# An antibody Fv against a bacterial YdeI/OmpD-associated protein

A tryptophan sits in a helix of this bacterial YdeI/OmpD-associated family protein, with an arginine close by. The starting antibody Fv reaches both with its light chain, while its heavy chain lies across neighbouring helical surfaces.

Target sequence: MASTNRRDKNGRLKRKPVEMTPDIKQALESAGLRADFDHRPPHQRNEYVAWVTRADHPDIRAKRLNQMLDELGKGGLYMRADDPASRK

Starting Fv: VH: EVQLVQSGAEVKKPGESLKISCKGSGYKFYIYFIGWVRQMPGKGLEWMGIIFVVLSSTRYSPSFQGQVTISADKSITTAYLQWSSLKASDTAMYYCARYSGNNKGGYWGQGTLVTVSS VL: DIVMTQTPLSSPVTLGQPASISCRSSQSLLDSDGETLLSWLQQRPGQPPRLLIYDASKRASGVPDRFSGSGAGTDFTLKISRVEAEDVGVYYCMQLYKTPYTFGGGTKVEIK

Predicted complex (target, then binder):
Amino acid sequence: MASTNRRDKNGRLKRKPVEMTPDIKQALESAGLRADFDHRPPHQRNEYVAWVTRADHPDIRAKRLNQMLDELGKGGLYMRADDPASRK
Amino acid sequence: EVQLVQSGAEVKKPGESLKISCKGSGYKFYIYFIGWVRQMPGKGLEWMGIIFVVLSSTRYSPSFQGQVTISADKSITTAYLQWSSLKASDTAMYYCARYSGNNKGGYWGQGTLVTVSS
Amino acid sequence: DIVMTQTPLSSPVTLGQPASISCRSSQSLLDSDGETLLSWLQQRPGQPPRLLIYDASKRASGVPDRFSGSGAGTDFTLKISRVEAEDVGVYYCMQLYKTPYTFGGGTKVEIK
């Protein structure tokens, strides 16, 4: 069923909720990093999930998942770049 | 400091079981893979397999699939390599190594010498 | 499986002279993030392996700058600019692009 509120007050498409695959969800929860992930801006959350899921080999997927967890755990990093807003 | 400390040397007979350990300290256990590497006497390094600890997901080299079991216990920050029935050809040094997306094999255990002889 | 071919098998060098070790992979180790998933390890006599270089060219913490790695795609080189006595040992390249991860056959560096 289509939602009438899929646009914000400025006419831009609202971002969809971050859709996690089971492995990403399990990894975040098992590592105790779900709150850290949820506090990231929507574009970071979407890009992390998209980046992990678009890996072309399961081993690259595992590597990308590990990098996400490391950056969330340390804070202050996003895709190997400084992210001052998440500094702990 | 990051440390991987392996269990001590083992002298076993063919047909016996064995479980050796690799205990990590000085880092957050959940953010890395633990791999196992065999080195037969006088030979090079052979990758056996790896565990992604947070998901308990394993990958094995085809040469070792069905020959060993890799596991981990997150609560005591320890990874394991085990055999259900040792052979004389399992005589070797066994290393664990920590892998990460940004540090590919940067920390190694001291090795566990396993000797299997009648 | 990705085959790693390492040459030479043995590299005797005069103290203070350079050494060069080659490693070739059977397929590209470049991932879509632009990282080259190739590491160099050193194993001194009687010791566990030690990481020297990761991502083809990045020195690990505490590794002297006389060690350098280069290469992309399938053809890689480890160089030691001035070999010291402590550099004696066996050097391995290792790919971490996909499992099974694989090592080169090793290059023994020794002082002649």

All structures and binding outcomes here are computational predictions, and none has been measured. Numbering runs sequentially along each chain. Each variant is compared with the template, meaning the best design so far.

## The heavy-chain loops and light-chain CDR-L1

Heavy-chain L55H replaces a CDR-H2 leucine that rests against target Gln26 and Ala27. Predicted affinity falls. The Fv docks differently, with the histidine on target Asn66, so the leucine may help hold the original placement.

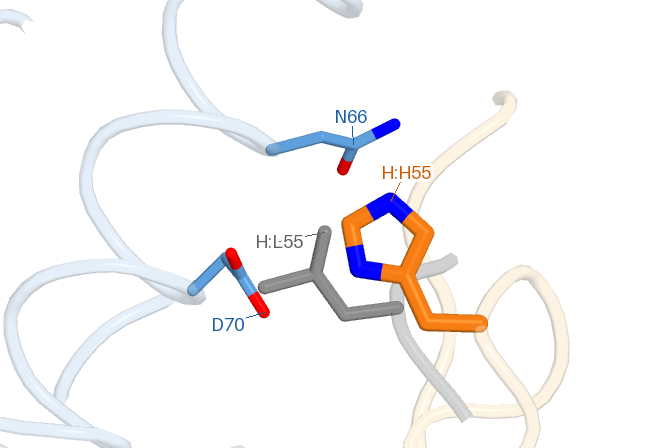
Heavy-chain L55H near target Asn66 and Asp70, with the old binder overlaid on the new pose (old side chain gray, new orange, target blue). In every panel, a dashed line is a polar contact in that particular model; a bond that most other predictions lack is treated as absent in the text.

In CDR-H1, heavy-chain I31F changes a residue that touches target Leu69 and hydrogen-bonds to Asn66 through its backbone. This variant is predicted to bind worse. In a shifted pose, the ring meets target Asp23, Arg61, Ala62 and Leu65, perhaps because it is too bulky for the original spot.

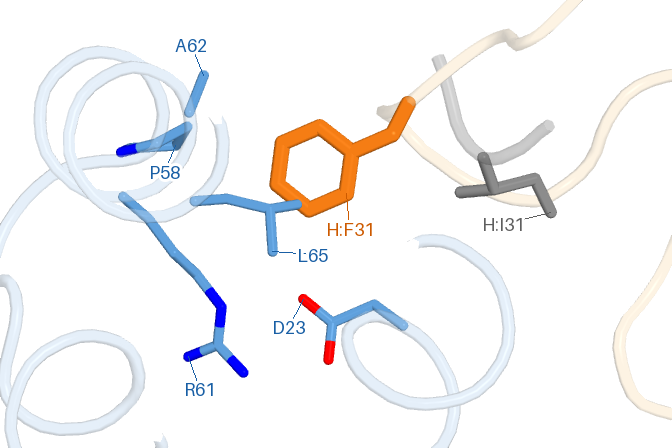
Heavy-chain I31F in the new pose, with target Asp23, Arg61, Ala62 and Leu65.

Heavy-chain L55R/light-chain D33N alters the leucine on target Gln26 and Ala27, plus an aspartate that hydrogen-bonds to target Trp51 and forms a salt bridge with Arg64. Predicted affinity falls sharply. No reliable pose emerges. Losing the salt bridge is a plausible cause, but either swap could be responsible.

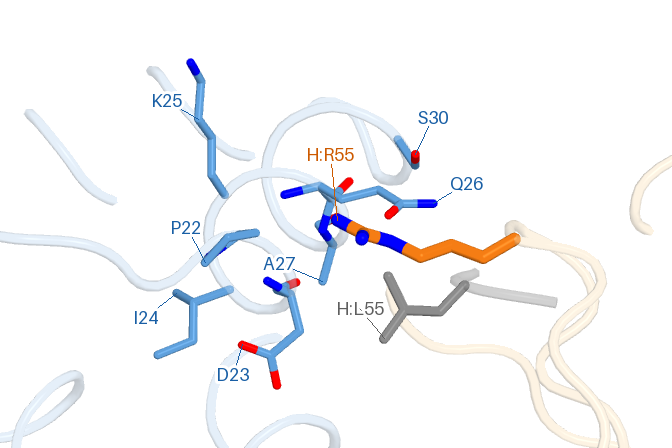
Heavy-chain L55R overlaid on the template's pose, near target Asp23, Gln26 and Ala27.

Heavy-chain F33G/light-chain K98Q removes a ring lying across target Ala62, Lys63 and Asn66 and replaces a lysine resting on target His57. The modelled interface deteriorates. The Fv moves, leaving the glycine grazing target Ser30 and the glutamine on target Ala35. The missing ring may matter, though its effect is not isolated.

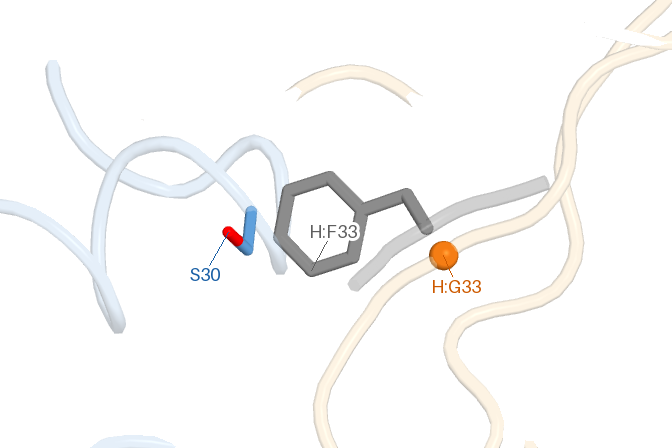
Heavy-chain F33G in the new pose, beside target Ser30.

Light-chain S32T/D33K changes a serine hydrogen-bonded to target Arg64, along with the aspartate that engages Arg64 and Trp51. The pair is predicted to weaken binding greatly. There is no dependable pose to inspect, but a lysine facing the target arginine would probably be repelled.

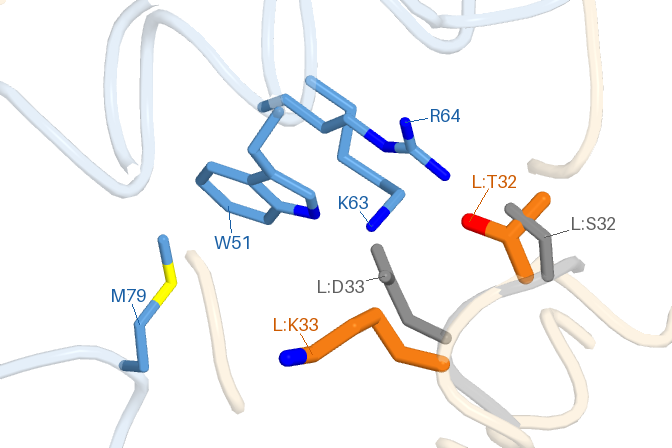
Light-chain S32T/D33K overlaid on the template's pose, near target Trp51 and Arg64.

Heavy-chain F52Y/light-chain D33I adds a hydroxyl to the ring on target Leu65 and puts a hydrophobe in place of the aspartate at target Trp51 and Arg64. Predicted affinity drops. The tyrosine hydrogen-bonds to target Asp59 and touches Ala62, while the isoleucine only brushes Trp51. The new bond may not repay the lost salt bridge.

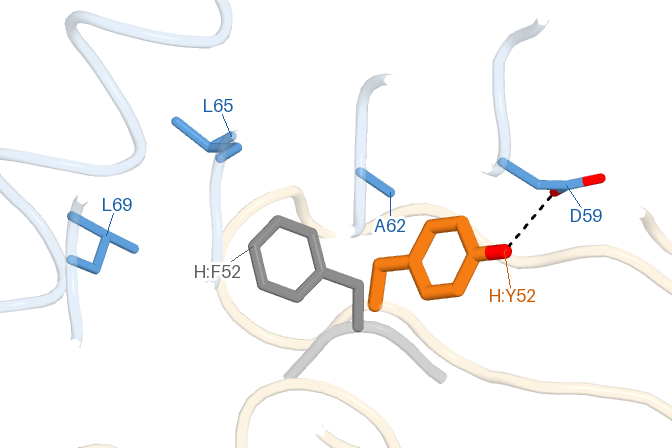
Heavy-chain F52Y with target Asp59, Ala62, Leu65 and Leu69.

## CDR-H2 and CDR-L3

Heavy-chain V54E/L55I changes neighbours that together cover target Gln26, Ala27, Ser30 and Ala31. The swaps are predicted to impair binding. The pose changes, and neither new residue keeps a stable contact. A charged glutamate may be a poor match for this alanine-rich patch.

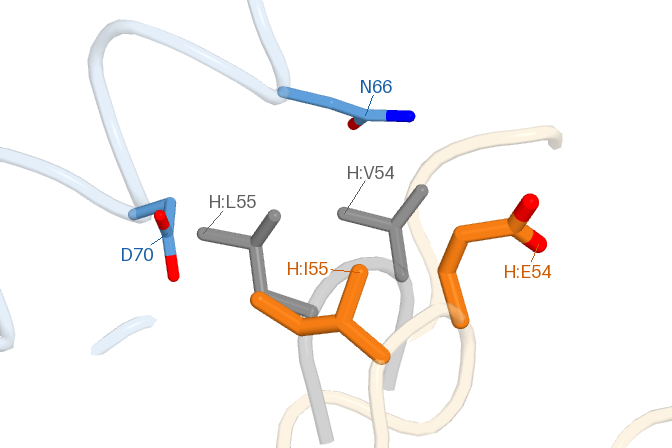
Heavy-chain V54E/L55I in the new pose, with target Asn66 and Asp70.

Light-chain T99N replaces a threonine that hydrogen-bonds to target Asp59 through both backbone and side chain. The variant is predicted to bind worse. The Fv settles elsewhere, with the asparagine against target Gly32, suggesting that Asp59 needs threonine's geometry as well as its polarity.

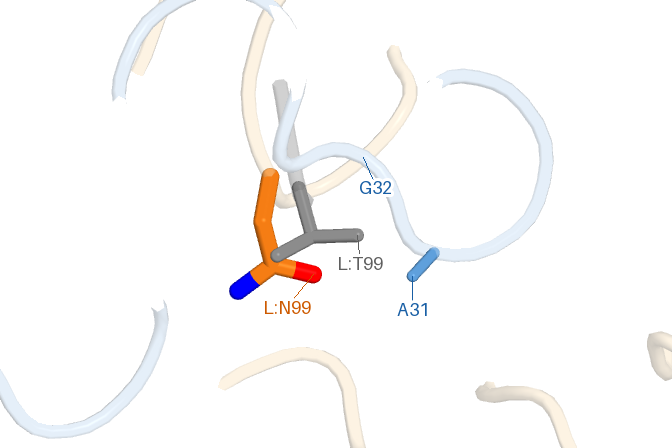
Light-chain T99N in the new pose, beside target Ala31 and Gly32.

Heavy-chain F52D trades the ring on target Leu65 for a small acid. Predicted affinity rises, and this variant becomes the template. The aspartate has no lasting contact with the target, so the contacts do not explain the gain.

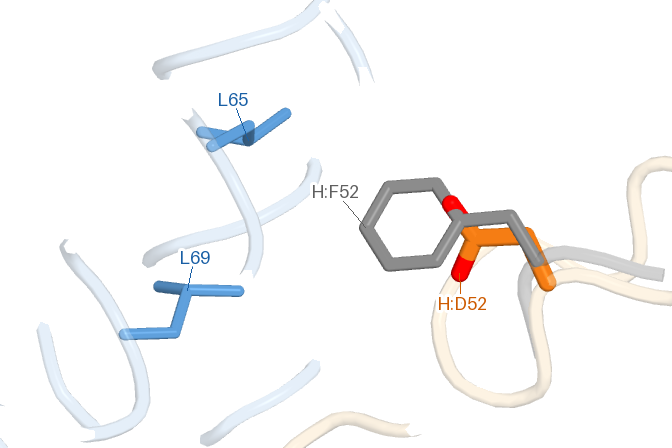
Heavy-chain F52D with target Leu65 and Leu69.

## CDR-H3 and the other heavy-chain loops

Heavy-chain K28R/G101R replaces a lysine with no stable target contact and a glycine whose backbone hydrogen-bonds to target Asn66. The modelled interface improves, and both swaps carry forward. Heavy-chain Arg101 keeps the backbone bond, lies against target Trp51, Lys63 and Gln67, and hydrogen-bonds to Gln67. Heavy-chain Arg28 reaches target Gly73. The added contacts seem to outweigh putting these arginines near target Arg80 and Lys88, respectively, though neither swap is tested alone.

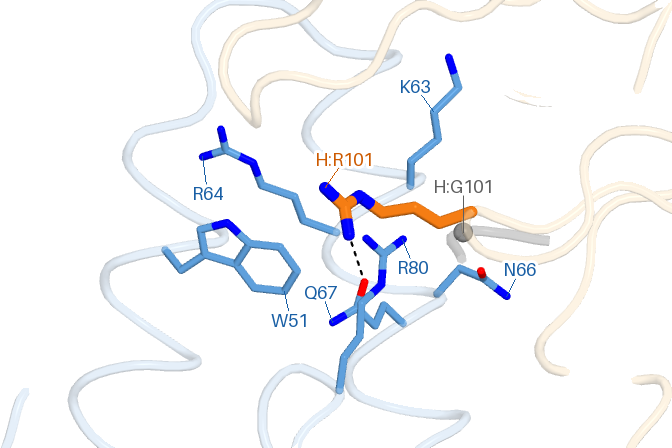
Heavy-chain G101R with target Trp51, Lys63, Asn66, Gln67 and Arg80.

Heavy-chain Y30V shrinks a tyrosine that leans on target Ala31 and hydrogen-bonds to its backbone. The swap is predicted to strengthen binding and joins the template. Valine still touches Ala31, while heavy-chain Arg28 leaves target Gly73 to take over the hydrogen bond and rest on target Leu33. The smaller residue may make room for its neighbour.

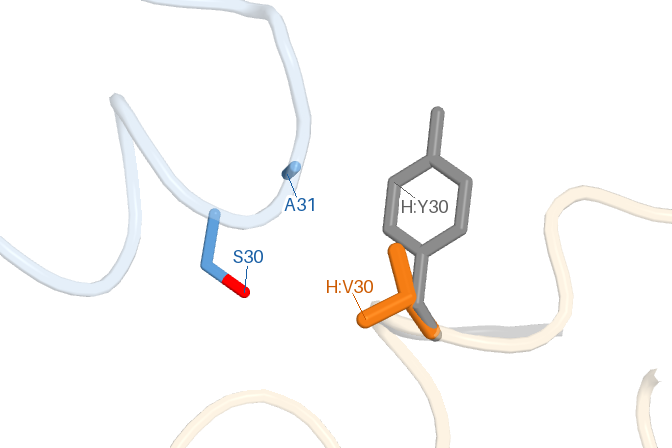
Heavy-chain Y30V beside target Ser30 and Ala31.

Heavy-chain R101T shortens the side chain spanning target Trp51, Lys63 and Gln67. Predicted affinity falls. Threonine keeps only the packing against Gln67, which suggests that arginine's reach is useful here.

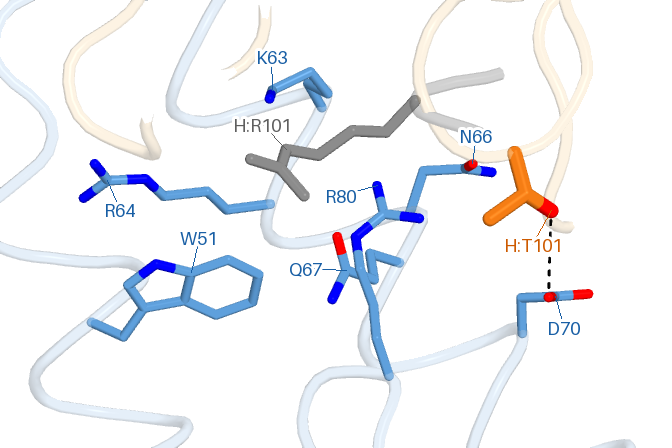
Heavy-chain R101T with target Trp51, Lys63, Asn66 and Gln67.

Heavy-chain V54M lengthens a valine that now sits against target Ala27 and Leu69. The modelled interface deteriorates markedly. Methionine touches the same residues, but other contacts rearrange: heavy-chain Leu55 loses target Asp23, and heavy-chain Arg101 loses target Trp51. The longer side chain may nudge the Fv out of its fit.

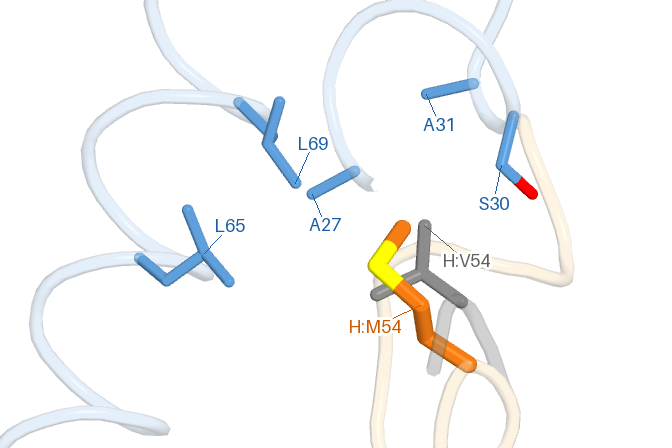
Heavy-chain V54M with target Ala27, Ser30, Ala31 and Leu69.

## The light-chain loops, CDR-H1 and CDR-H3

Light-chain S32R/D33N replaces the serine bonded to target Arg64 and the aspartate held by Arg64 and Trp51. The variant is predicted to bind far worse. It yields no trustworthy pose, plausibly because the loop loses a negative charge and gains a positive one beside the target arginine.

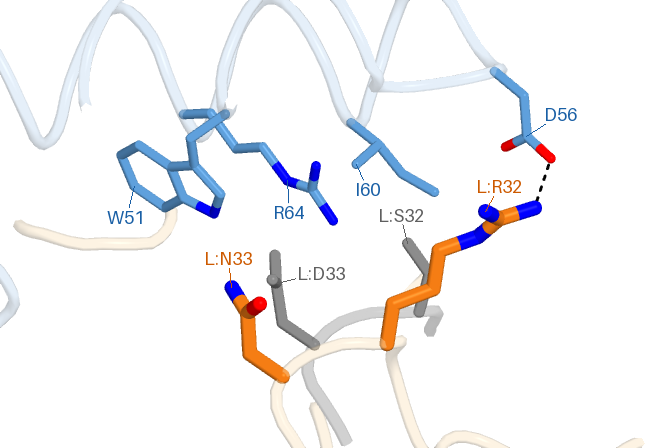
Light-chain S32R/D33N with target Trp51, Asp56, Ile60 and Arg64.

Light-chain D33W changes only the aspartate at target Trp51 and Arg64. Predicted affinity declines. The new ring lies against Trp51, but the hydrogen bond and salt bridge are gone. Aromatic packing apparently cannot replace them.

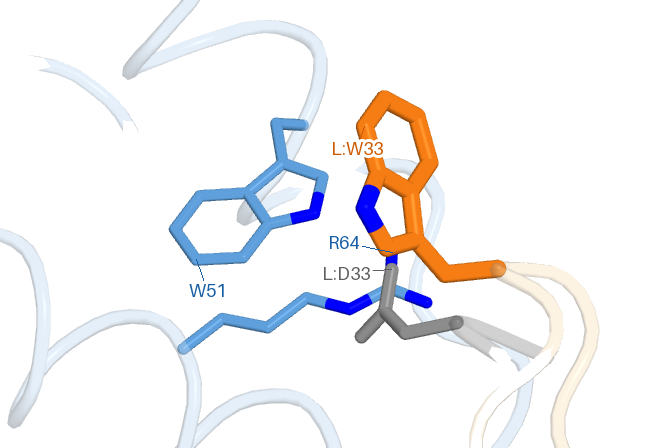
Light-chain D33W with target Trp51 and Arg64.

Heavy-chain V30T/I31V alters the valine on target Ala31 and the isoleucine on target Leu69 and Asp70, whose backbone bonds to Asn66. Together the swaps are predicted to impair binding severely. The new valine keeps the isoleucine's contacts, the threonine merely skims target Ser30 and Ala31, and heavy-chain Leu55 loses target Asp23. Looser hydrophobic packing may contribute, though the contacts hardly explain so large a loss.

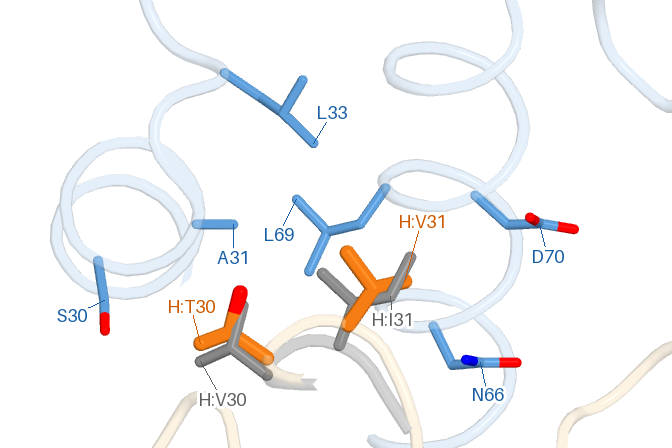
Heavy-chain V30T/I31V with target Ala31, Asn66, Leu69 and Asp70.

Heavy-chain R101S/light-chain K98N shortens both the arginine across target Trp51, Lys63 and Gln67 and the lysine on target His57. The modelled interface worsens. Serine hydrogen-bonds to target Asn66 and Arg80 and still touches Gln67, but misses Trp51 and Lys63, while asparagine scarcely reaches His57. Lost packing at either site could be the cause.

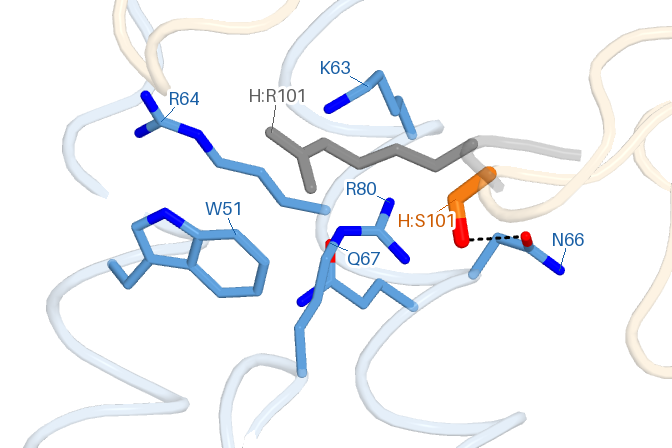
Heavy-chain R101S with target Trp51, Lys63, Asn66, Gln67 and Arg80.

Light-chain L96M changes a residue whose backbone hydrogen-bonds to target Lys63. Predicted affinity is essentially unchanged, and the template keeps leucine. Methionine makes the same bond, probably because a backbone contact depends little on the side chain.

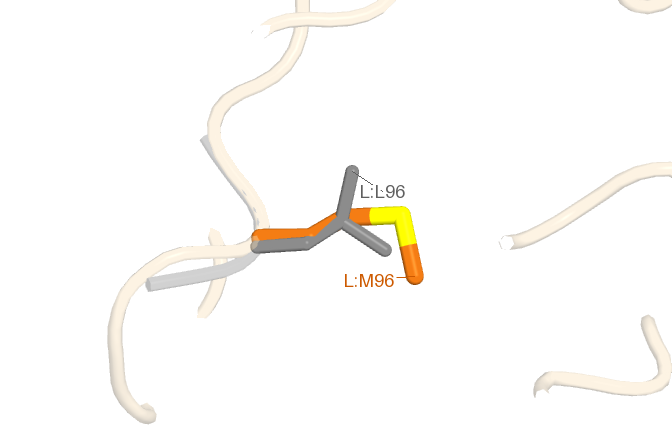
Light-chain L96M, with no target residue close enough to draw.

## The whole interface

The best design carries heavy-chain K28R/Y30V/F52D/G101R with the starting light chain. It is predicted to bind far better than the starting Fv, and its interface is modelled with confidence.

Final Fv: VH: EVQLVQSGAEVKKPGESLKISCKGSGYRFVIYFIGWVRQMPGKGLEWMGIIDVVLSSTRYSPSFQGQVTISADKSITTAYLQWSSLKASDTAMYYCARYSRNNKGGYWGQGTLVTVSS VL: DIVMTQTPLSSPVTLGQPASISCRSSQSLLDSDGETLLSWLQQRPGQPPRLLIYDASKRASGVPDRFSGSGAGTDFTLKISRVEAEDVGVYYCMQLYKTPYTFGGGTKVEIK

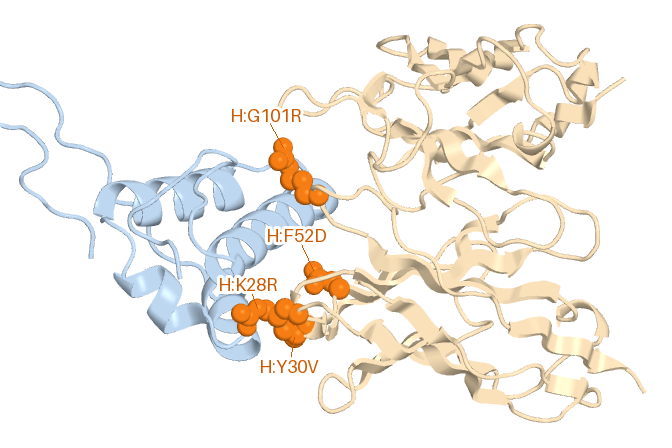
The final complex, with the target pale blue, the Fv pale orange and the side chains that differ from the start as orange spheres.

On the light chain, the predictions favor a short acid at position 33, facing target Trp51 and Arg64. Every variant lacking that aspartate fares worse, and those that also add positive charge to its loop fare much worse. Light-chain Thr99 is preferred over asparagine at target Asp59.

On the heavy chain, they favor a long arginine at 101, reaching target Trp51, Lys63 and Gln67. The target helices suit aliphatic side chains of the appropriate size, namely heavy-chain Val30, Ile31, Val54 and Leu55, probably helped by the ring of Phe33 and by Arg28. Heavy-chain position 52 does better with aspartate than phenylalanine, for reasons that remain unclear. The changes to avoid are extra bulk at heavy-chain 31 or 54, polar replacements in that aliphatic group, and a short side chain at 101.